# Replacements at a nanobody interface with an anti-sigma factor antagonist

A lysine on a target helix, flanked by a tryptophan and aliphatic side chains, is the focus of this site on an anti-sigma factor antagonist from Thermomonosporaceae. The binder is a 123-residue nanobody, numbered sequentially rather than by an antibody scheme. All structures and outcomes here are computed, not measured, and may not reflect real binding.

Target sequence: MPHGAGEPADTTPPDPLRIRSGTRGPCLVVAAEGELTILTADLLREHVLADMRALTGPPLVVLDVGEVSFCDSSGLNALIVLWKAAHRADGELVLARPERRFRTIIERSGLDRHLIAHPSADEAVEALTRR

Starting nanobody: QVQLVESGGGLAKPGGSLRLSCVATGTIFNFLSMGWYRQAPGKDRELVAEILILGGTNYADSVKGRFTISRDDAKNAVYLQMSDLKSEDTAVYYCNIERLGRRRRRPGLESYWGQGTRVTVSS

The predicted pose of the binder on its target:
């Protein structure tokens, strides 16, 4: 959801990235909302790494980025770190719901064959559980 | 086949410096990261520093401001400049390169490790 109207003049903004985690079947589903930049990339990285370490067995991770409004190279670097961590643990990480600009950045960065994106979290979960 | 050769380890005094080098034999296509891990006796292997494909770097908190990672693409090399060494830096240091795998049906990770180079920091 977009930020509320109650903070237009606040020089101490709310957290520019909100992260929620849960499970759906065998998958860890992490939803991010906001911007993935140099200011927020570490927050996402540390949050998801902690979630993966809490799992028993190979992590199957769906990172739902449908509410991510902006992602720069710092954000992509965090996704690379998370992808590597999942695969190093014999798991997998896929994206759900990246908007067009996000998909374009992934493709132009040469990462589209590895950071696989699905149109919905449900489809992403289905793909990981069917493997 | 990609092989990694580390050098530059050895004995140092506290406050001293060492520079680790890692040279890859063969061509590395589609790398995701190049970096250094270390393992002290009785501890798990931990990330020290890495360079990611898009140019970002990550450092362990314990080495920030003291260690610098760099690479030389012409030489297929990655370096770790270690300064202000402490006894806690004593470990075997491993070069690591990870790249996008060649699995046919789904993406995979290929990890390459060196044999390790020992760094000992003692009074």
């Amino acid at each position: 959801m977009p930020h509320g109207a109650g903070e237009p003049a606040d020089t101490t903004p709310p957290d520019p990235l909100r992260i929620r985690s849960g499970t759906r079947g065998p998958c860890l589903v992490v939803a991010a909302e906001g911007e993935l930049t140099i200011l927020t990339a570490d927050l996402l990285r540390e949050h998801v790494l902690a979630d993966m370490r809490a799992l028993t067995g190979p992590p199957l991770v769906v990172l739902d980025v449908g509410e991510v409004s902006f992602c720069d190279s710092s954000g992509l670097n965090a996704l690379i770190v998370l992808w590597k961590a999942a695969h190093r643990a014999d798991g997998e990480l896929v994206l759900a719901r990246p908007e067009r600009r996000f998909r374009t950045i992934i493709e132009r960065s040469g990462l589209d064959r590895h950071l696989i994106a699905h149109p919905s979290a449900d489809e992403a979960v289905e793909a990981l559980t069917r493997r | 086949q990609v092989q990694l050769v580390e050098s530059g380890g050895g004995l140092a005094k506290p406050g001293g410096s060492l520079r680790l080098s890692c040279v890859a034999t063969g061509t590395i296509f589609n790398f995701l990261s190049m970096g250094w891990y270390r393992q002290a006796p009785g501890k798990d292997r931990e990330l020290v520093a890495e360079i990611l494909i898009l140019g970002g770097t990550n450092y362990a908190d314990s080495v920030k401001g003291r260690f610098t990672i760099s690479r030389d693409d012409a030489k297929n090399a990655v370096y770790l400049q270690m300064s202000d060494l402490k006894s806690e830096d004593t470990a075997v240091y491993y070069c690591n390169i990870e790249r996008l795998g060649r699995r046919r049906r789904r993406p995979g990770l290929e990890s390459y490790w060196g044999q390790g180079t020992r760094v000992t920091v003692s009074s």

The lysine, target K84, initially forms a hydrogen bond with binder S33 and salt bridges with binder E50 and E98. Each step makes paired replacements in the binder and is compared with the incumbent, the best design so far.

## The lysine and its periphery

When S33E/G56Q is introduced, the predicted complex is much weaker. S33, in CDR1, bonds to and rests against target K84, while G56, in CDR2, only grazes target N77. The variant has no reliable placement. Glutamate complements lysine in charge, but may be too long here.

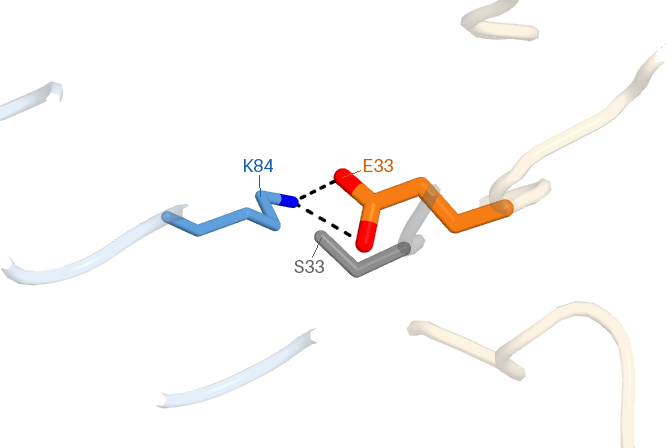
S33E beside target K84, with the old side chain gray, the new one orange and target residues blue. Only one of the repeated predictions is pictured each time, with dashes for its possible hydrogen bonds; the description keeps to bonds found in a majority of the models.

S33L/R106L is expected to weaken the complex greatly. Leucine cannot reproduce the serine's hydrogen bond to target K84. Replacing CDR3 R106 removes a positive charge near target R131, but any relief is hidden, since this variant also docks uncertainly.

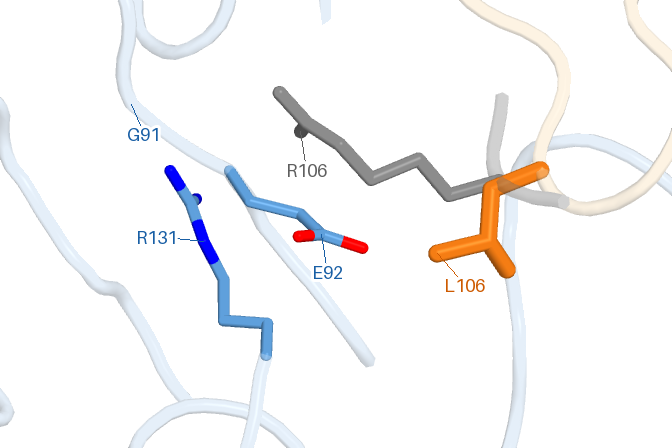
R106L, overlaid on the earlier pose, with target G91, E92 and R131.

N30D/I53R gives a likely better binder and becomes the incumbent. Position 30, in CDR1, has no stable contact before or after. In CDR2, I53 merely brushes target I80, whereas R53 packs against target L111 and hydrogen-bonds to the backbone of target S109. Arginine's reach and polar tip plausibly explain the gain, although binder P107 leaves target I116.

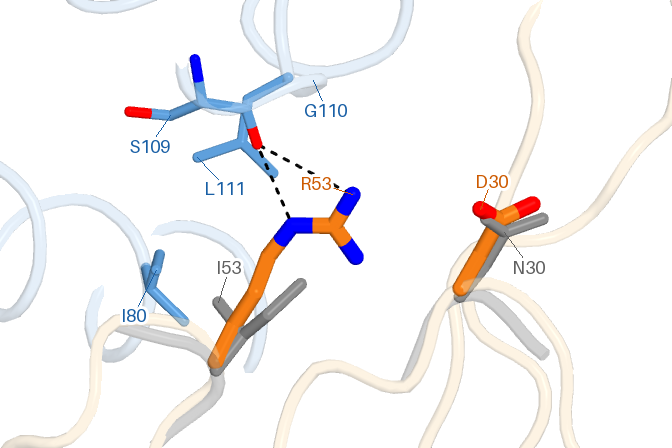
N30D/I53R with target I80, S109, G110 and L111.

## CDR3 at W83 and H114

Should G56E/L100T be made, predicted recognition deteriorates sharply. E56 gains a hydrogen bond to target N77, and T100 gains one to target H114. However, T100 abandons the packing of CDR3 L100 against target W83 and L111, and binder G101 loses its backbone bond to H114. The new polar contacts may be poor compensation for hydrophobic ones.

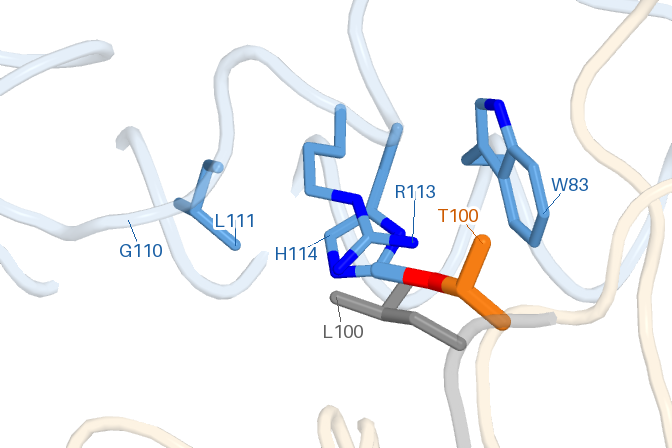
L100T with target W83, L111, R113 and H114.

With F31V/L100P, the modelled complex is tighter, and both replacements are carried forward. Position 31, in CDR1, remains without a steady partner. P100 gives up target L111 but, unlike threonine, stays against both W83 and H114, and its ring may stiffen the loop. Binder D30 now pairs with target R113 and binder L54 reaches target S109, while framework Y37 loses its bond to target R88. The shares of the two replacements cannot be separated.

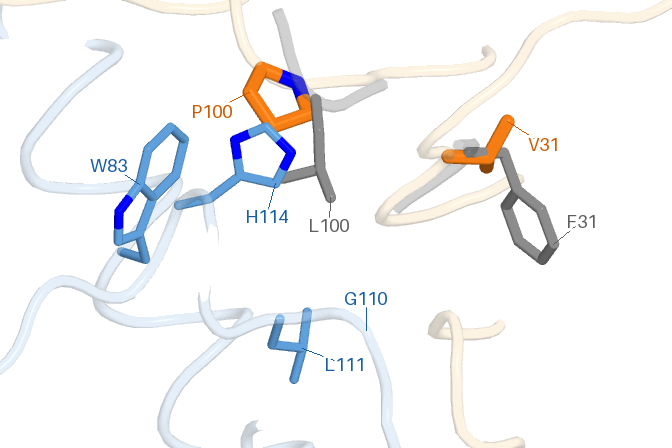
F31V/L100P with target W83, G110, L111 and H114.

## Along the S73 to R88 helix

L54V/L109F is expected to weaken the complex substantially. In CDR2, L54 lies against target S73, L76 and S109, with a backbone hydrogen bond to N77. The shorter valine keeps L76 and adds I80 but loses the rest. In CDR3, L109 covers target W83, K84 and R88, whereas phenylalanine meets only K84 and H87. Both positions appear to fit less well.

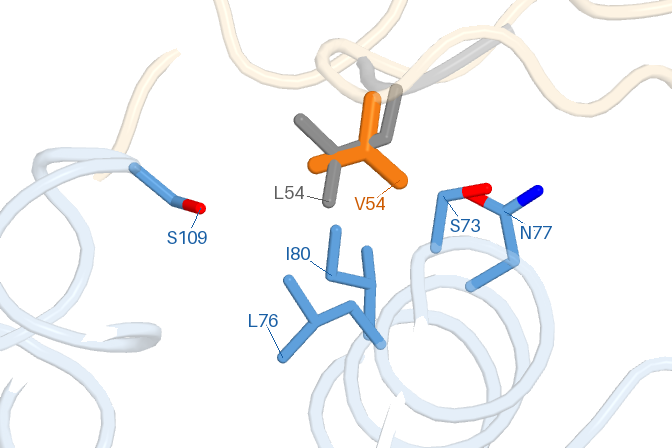
L54V with target S73, L76, N77, I80 and S109.

L54H/E98Y yields what is likely a much poorer binder. No dependable pose emerges. Tyrosine cannot form the salt bridges that CDR3 E98 makes with target K84 and R88, and histidine brings polarity to the patch around target L76. Either could be responsible.

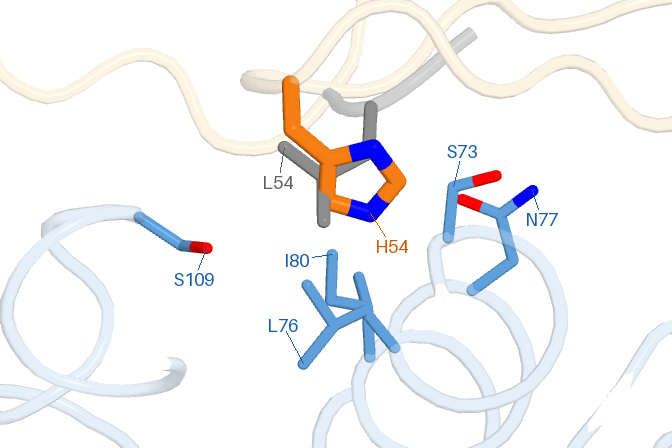
L54H with target S73, L76, N77, I80 and S109.

Should S33P/G55E be made, recognition is predicted to fall steeply. Proline removes the hydroxyl that engages target K84 and constrains the CDR1 backbone. Glutamate adds bulk and charge where CDR2 G55 just skims target N77. The placement is too uncertain to distinguish these possibilities.

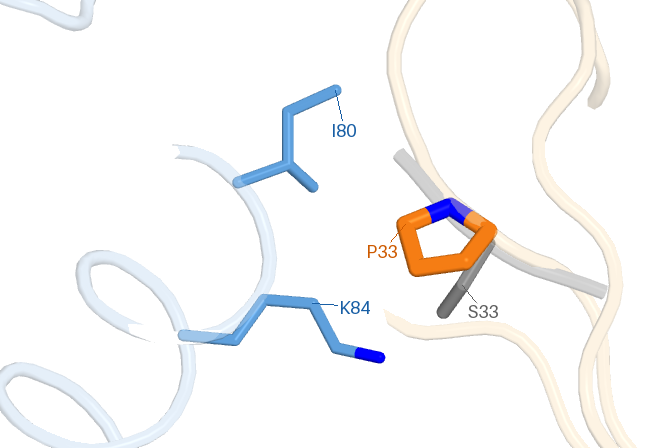
S33P, overlaid on the earlier pose, with target I80 and K84.

When R106Y/L109V is introduced, the predicted complex is weaker. In this incumbent, R106 forms a salt bridge with target E92 and bonds to the backbone of target L128. Tyrosine exchanges these for packing against target R131. V109 keeps target K84 and R88 and adds H87 but, like phenylalanine, loses W83, which suggests that leucine's shape matters.

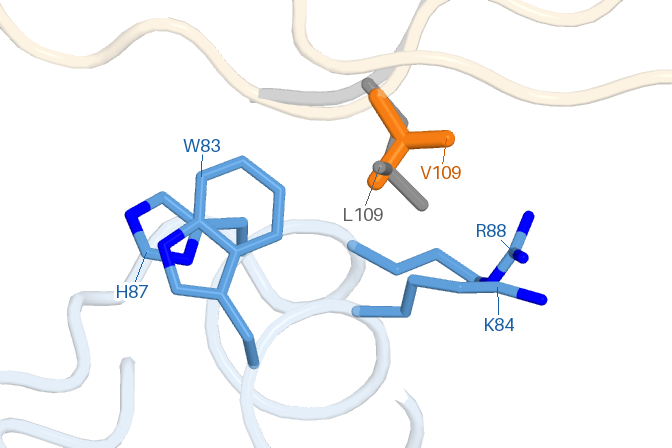
L109V with target W83, K84, H87 and R88.

L32T/L52I is expected to weaken the complex markedly. CDR1 L32 covers target I80, W83 and the stem of K84. Threonine keeps K84 and bonds to target H114, but leaves I80 and W83. In CDR2, I52 retains the leucine's contacts with target N77 and V81 and adds I80. Lost hydrophobic cover at position 32 is the likelier cause, although binder R99 also approaches the like-charged target R113.

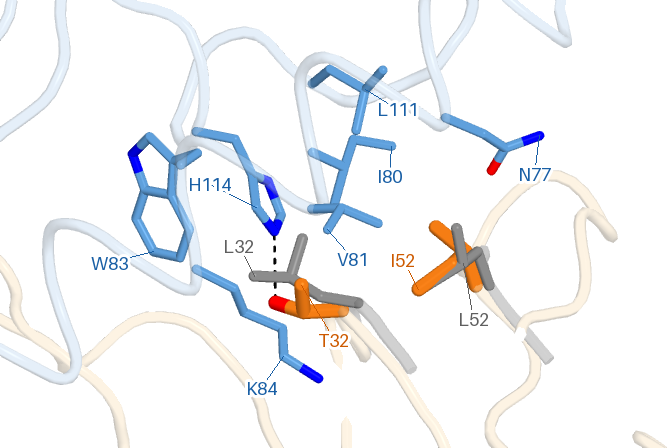
L32T/L52I with target I80, V81, W83, K84 and H114.

E50T/L109E makes a likely far poorer binder. Threonine removes the salt bridge from CDR2 E50 to target K84, and glutamate puts a charge where leucine lay against target W83. The variant cannot be placed with confidence, so the nearby basic residues apparently do not make a relocated acid sufficient.

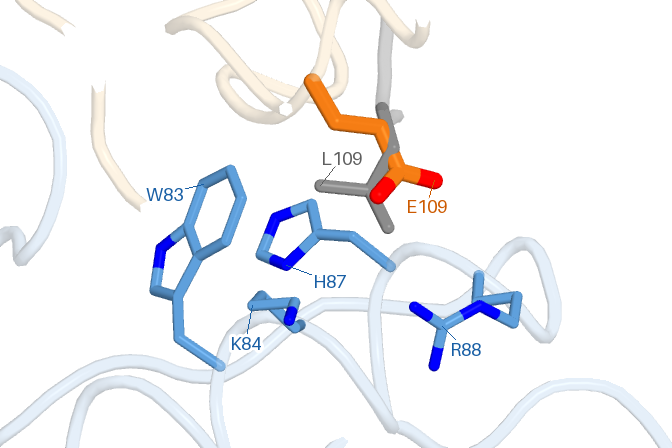
L109E, overlaid on the earlier pose, with target W83, K84, H87 and R88.

## CDR2 between L76 and L111

Should S33D/L54W be made, modelled recognition deteriorates greatly. D33 turns the serine's hydrogen bond into a salt bridge with target K84. W54 extends the leucine's packing to target N77, I80 and L111, but loses the backbone bond to N77, and binder R53 leaves L111. These mostly richer contacts do not explain the decline. One possibility is that a third acid beside binder E50 and E98 is unfavorable.

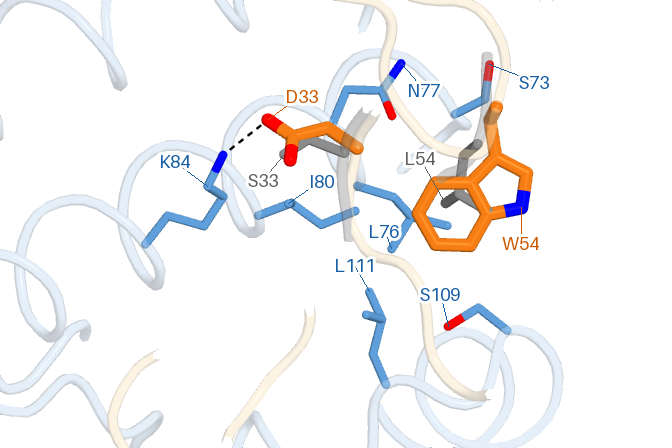
S33D/L54W with target S73, L76, N77, I80, K84, S109 and L111.

When L54F/G108V is introduced, the computed complex is tighter, and this variant becomes the incumbent. F54 spans target S73, L76, N77, I80, S109 and L111, as tryptophan does, while preserving the backbone bond to N77. CDR3 position 108 only grazes target W83 and H87 as either residue, so the phenyl ring is the more evident contributor. Valine may still influence the loop, where binder R102 gains a bond to the backbone of target R113.

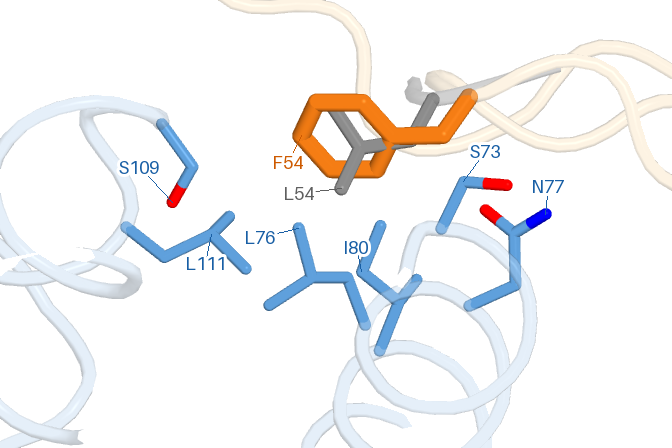
L54F with target S73, L76, N77, I80, S109 and L111.

R53K/R105G is expected to leave the complex essentially unchanged, and the incumbent stays. Like arginine, K53 rests on target I80 and bonds to the backbone of target S109, though it avoids the close approach to positively charged target R113. CDR3 position 105 has no lasting contact in either form. A long basic side chain seems sufficient at 53.

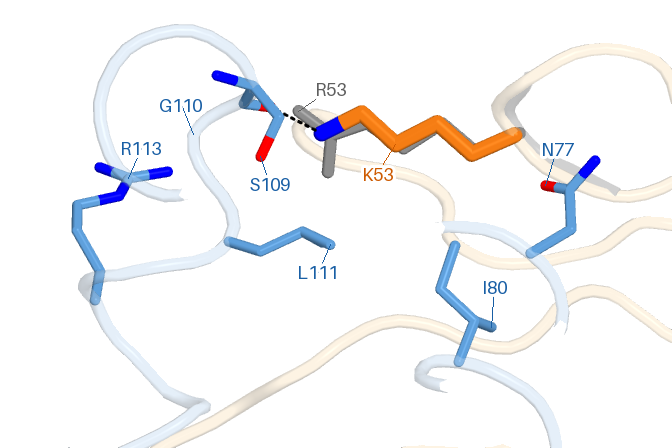
R53K with target I80, S109, L111 and R113.

## The central helix and its flanks

L52Y/P100H produces a likely much poorer binder. Y52 meets target N77 and V81, as leucine does. H100 keeps the proline's packing against target W83 and H114 and adds a hydrogen bond to H114, while binder P107 loses contact with that residue. The contacts offer little explanation, but crowding or lost loop rigidity may contribute.

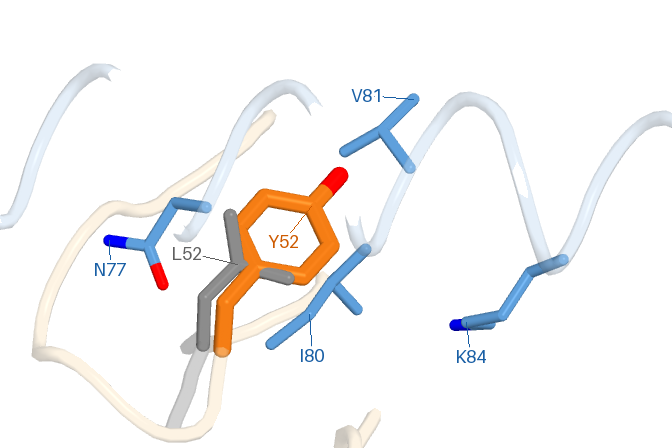
L52Y with target N77, I80, V81 and K84.

Should S33D/F54R be made, predicted recognition worsens severely. Aspartate again replaces the serine at target K84, and arginine puts a charge where the phenyl ring covered target L76, I80 and L111. No trustworthy pose results. Since S33D also docks alongside W54, arginine may be the additional burden.

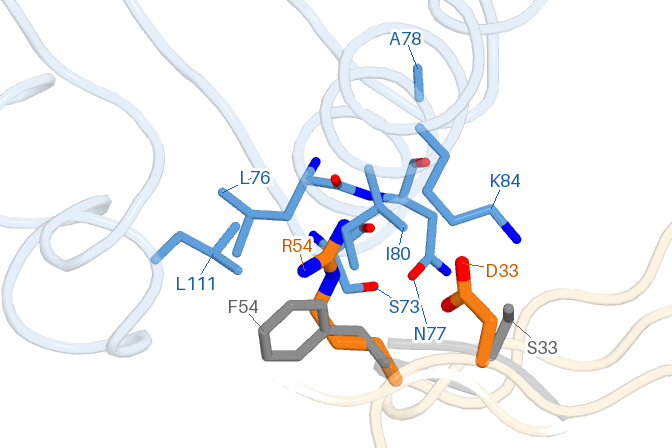
S33D/F54R, overlaid on the earlier pose, with target L76, I80, K84 and L111.

With E50D/L109W, the modelled complex is far weaker. Aspartate preserves the charge of E50 but may fall short of target K84, and tryptophan may be too bulky for the leucine's place among target W83, K84 and R88. Both explanations are tentative because the docking is unresolved.

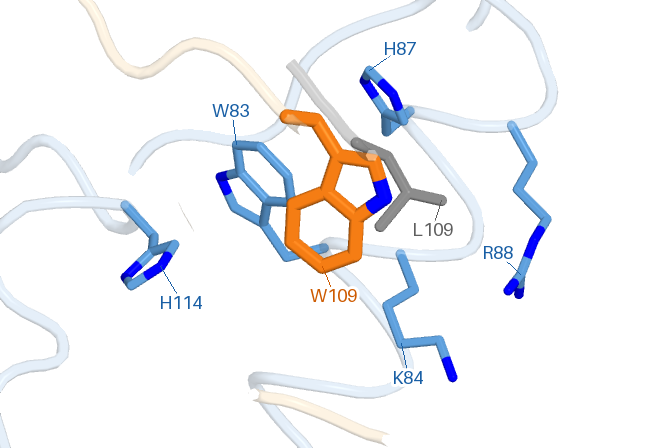
L109W with target W83, K84, H87, R88 and H114.

## The overall best design

The best design carries N30D/F31V/I53R/L54F/L100P/G108V. It is predicted to bind far better than the starting nanobody, with a confidently modelled interface.

Final nanobody: QVQLVESGGGLAKPGGSLRLSCVATGTIFDVLSMGWYRQAPGKDRELVAEILRFGGTNYADSVKGRFTISRDDAKNAVYLQMSDLKSEDTAVYYCNIERPGRRRRRPVLESYWGQGTRVTVSS

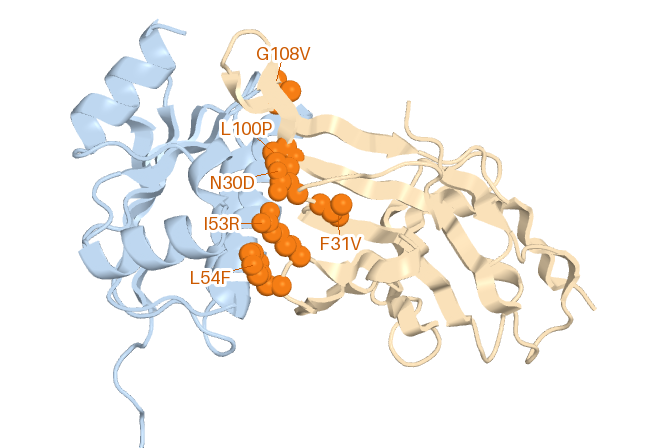
The final complex, with the target pale blue, the binder pale orange and side chains that differ from the start shown as orange spheres.

## What the predictions favor

The predictions favor a small, neutral hydrogen-bonding residue at binder position 33 and glutamates at 50 and 98, all directed at target K84, with E98 also reaching target R88. They favor hydrophobic cover for target W83 from leucines at 32 and 109 and proline at 100, and leucine at 52 against target V81. At the neighboring patch of target L76, I80 and L111, the preferred residue is phenylalanine at 54, with its backbone bonded to target N77. Arginine or lysine at 53 can reach the backbone of target S109, and aspartate at 30 complements target R113.

The changes to avoid are replacing S33, shortening or removing the glutamates, putting polar or charged groups at the hydrophobic positions, and resizing L109. An added hydrogen bond or salt bridge does not by itself predict improvement. Because every replacement is made in a pair, these preferences remain inferences about individual positions.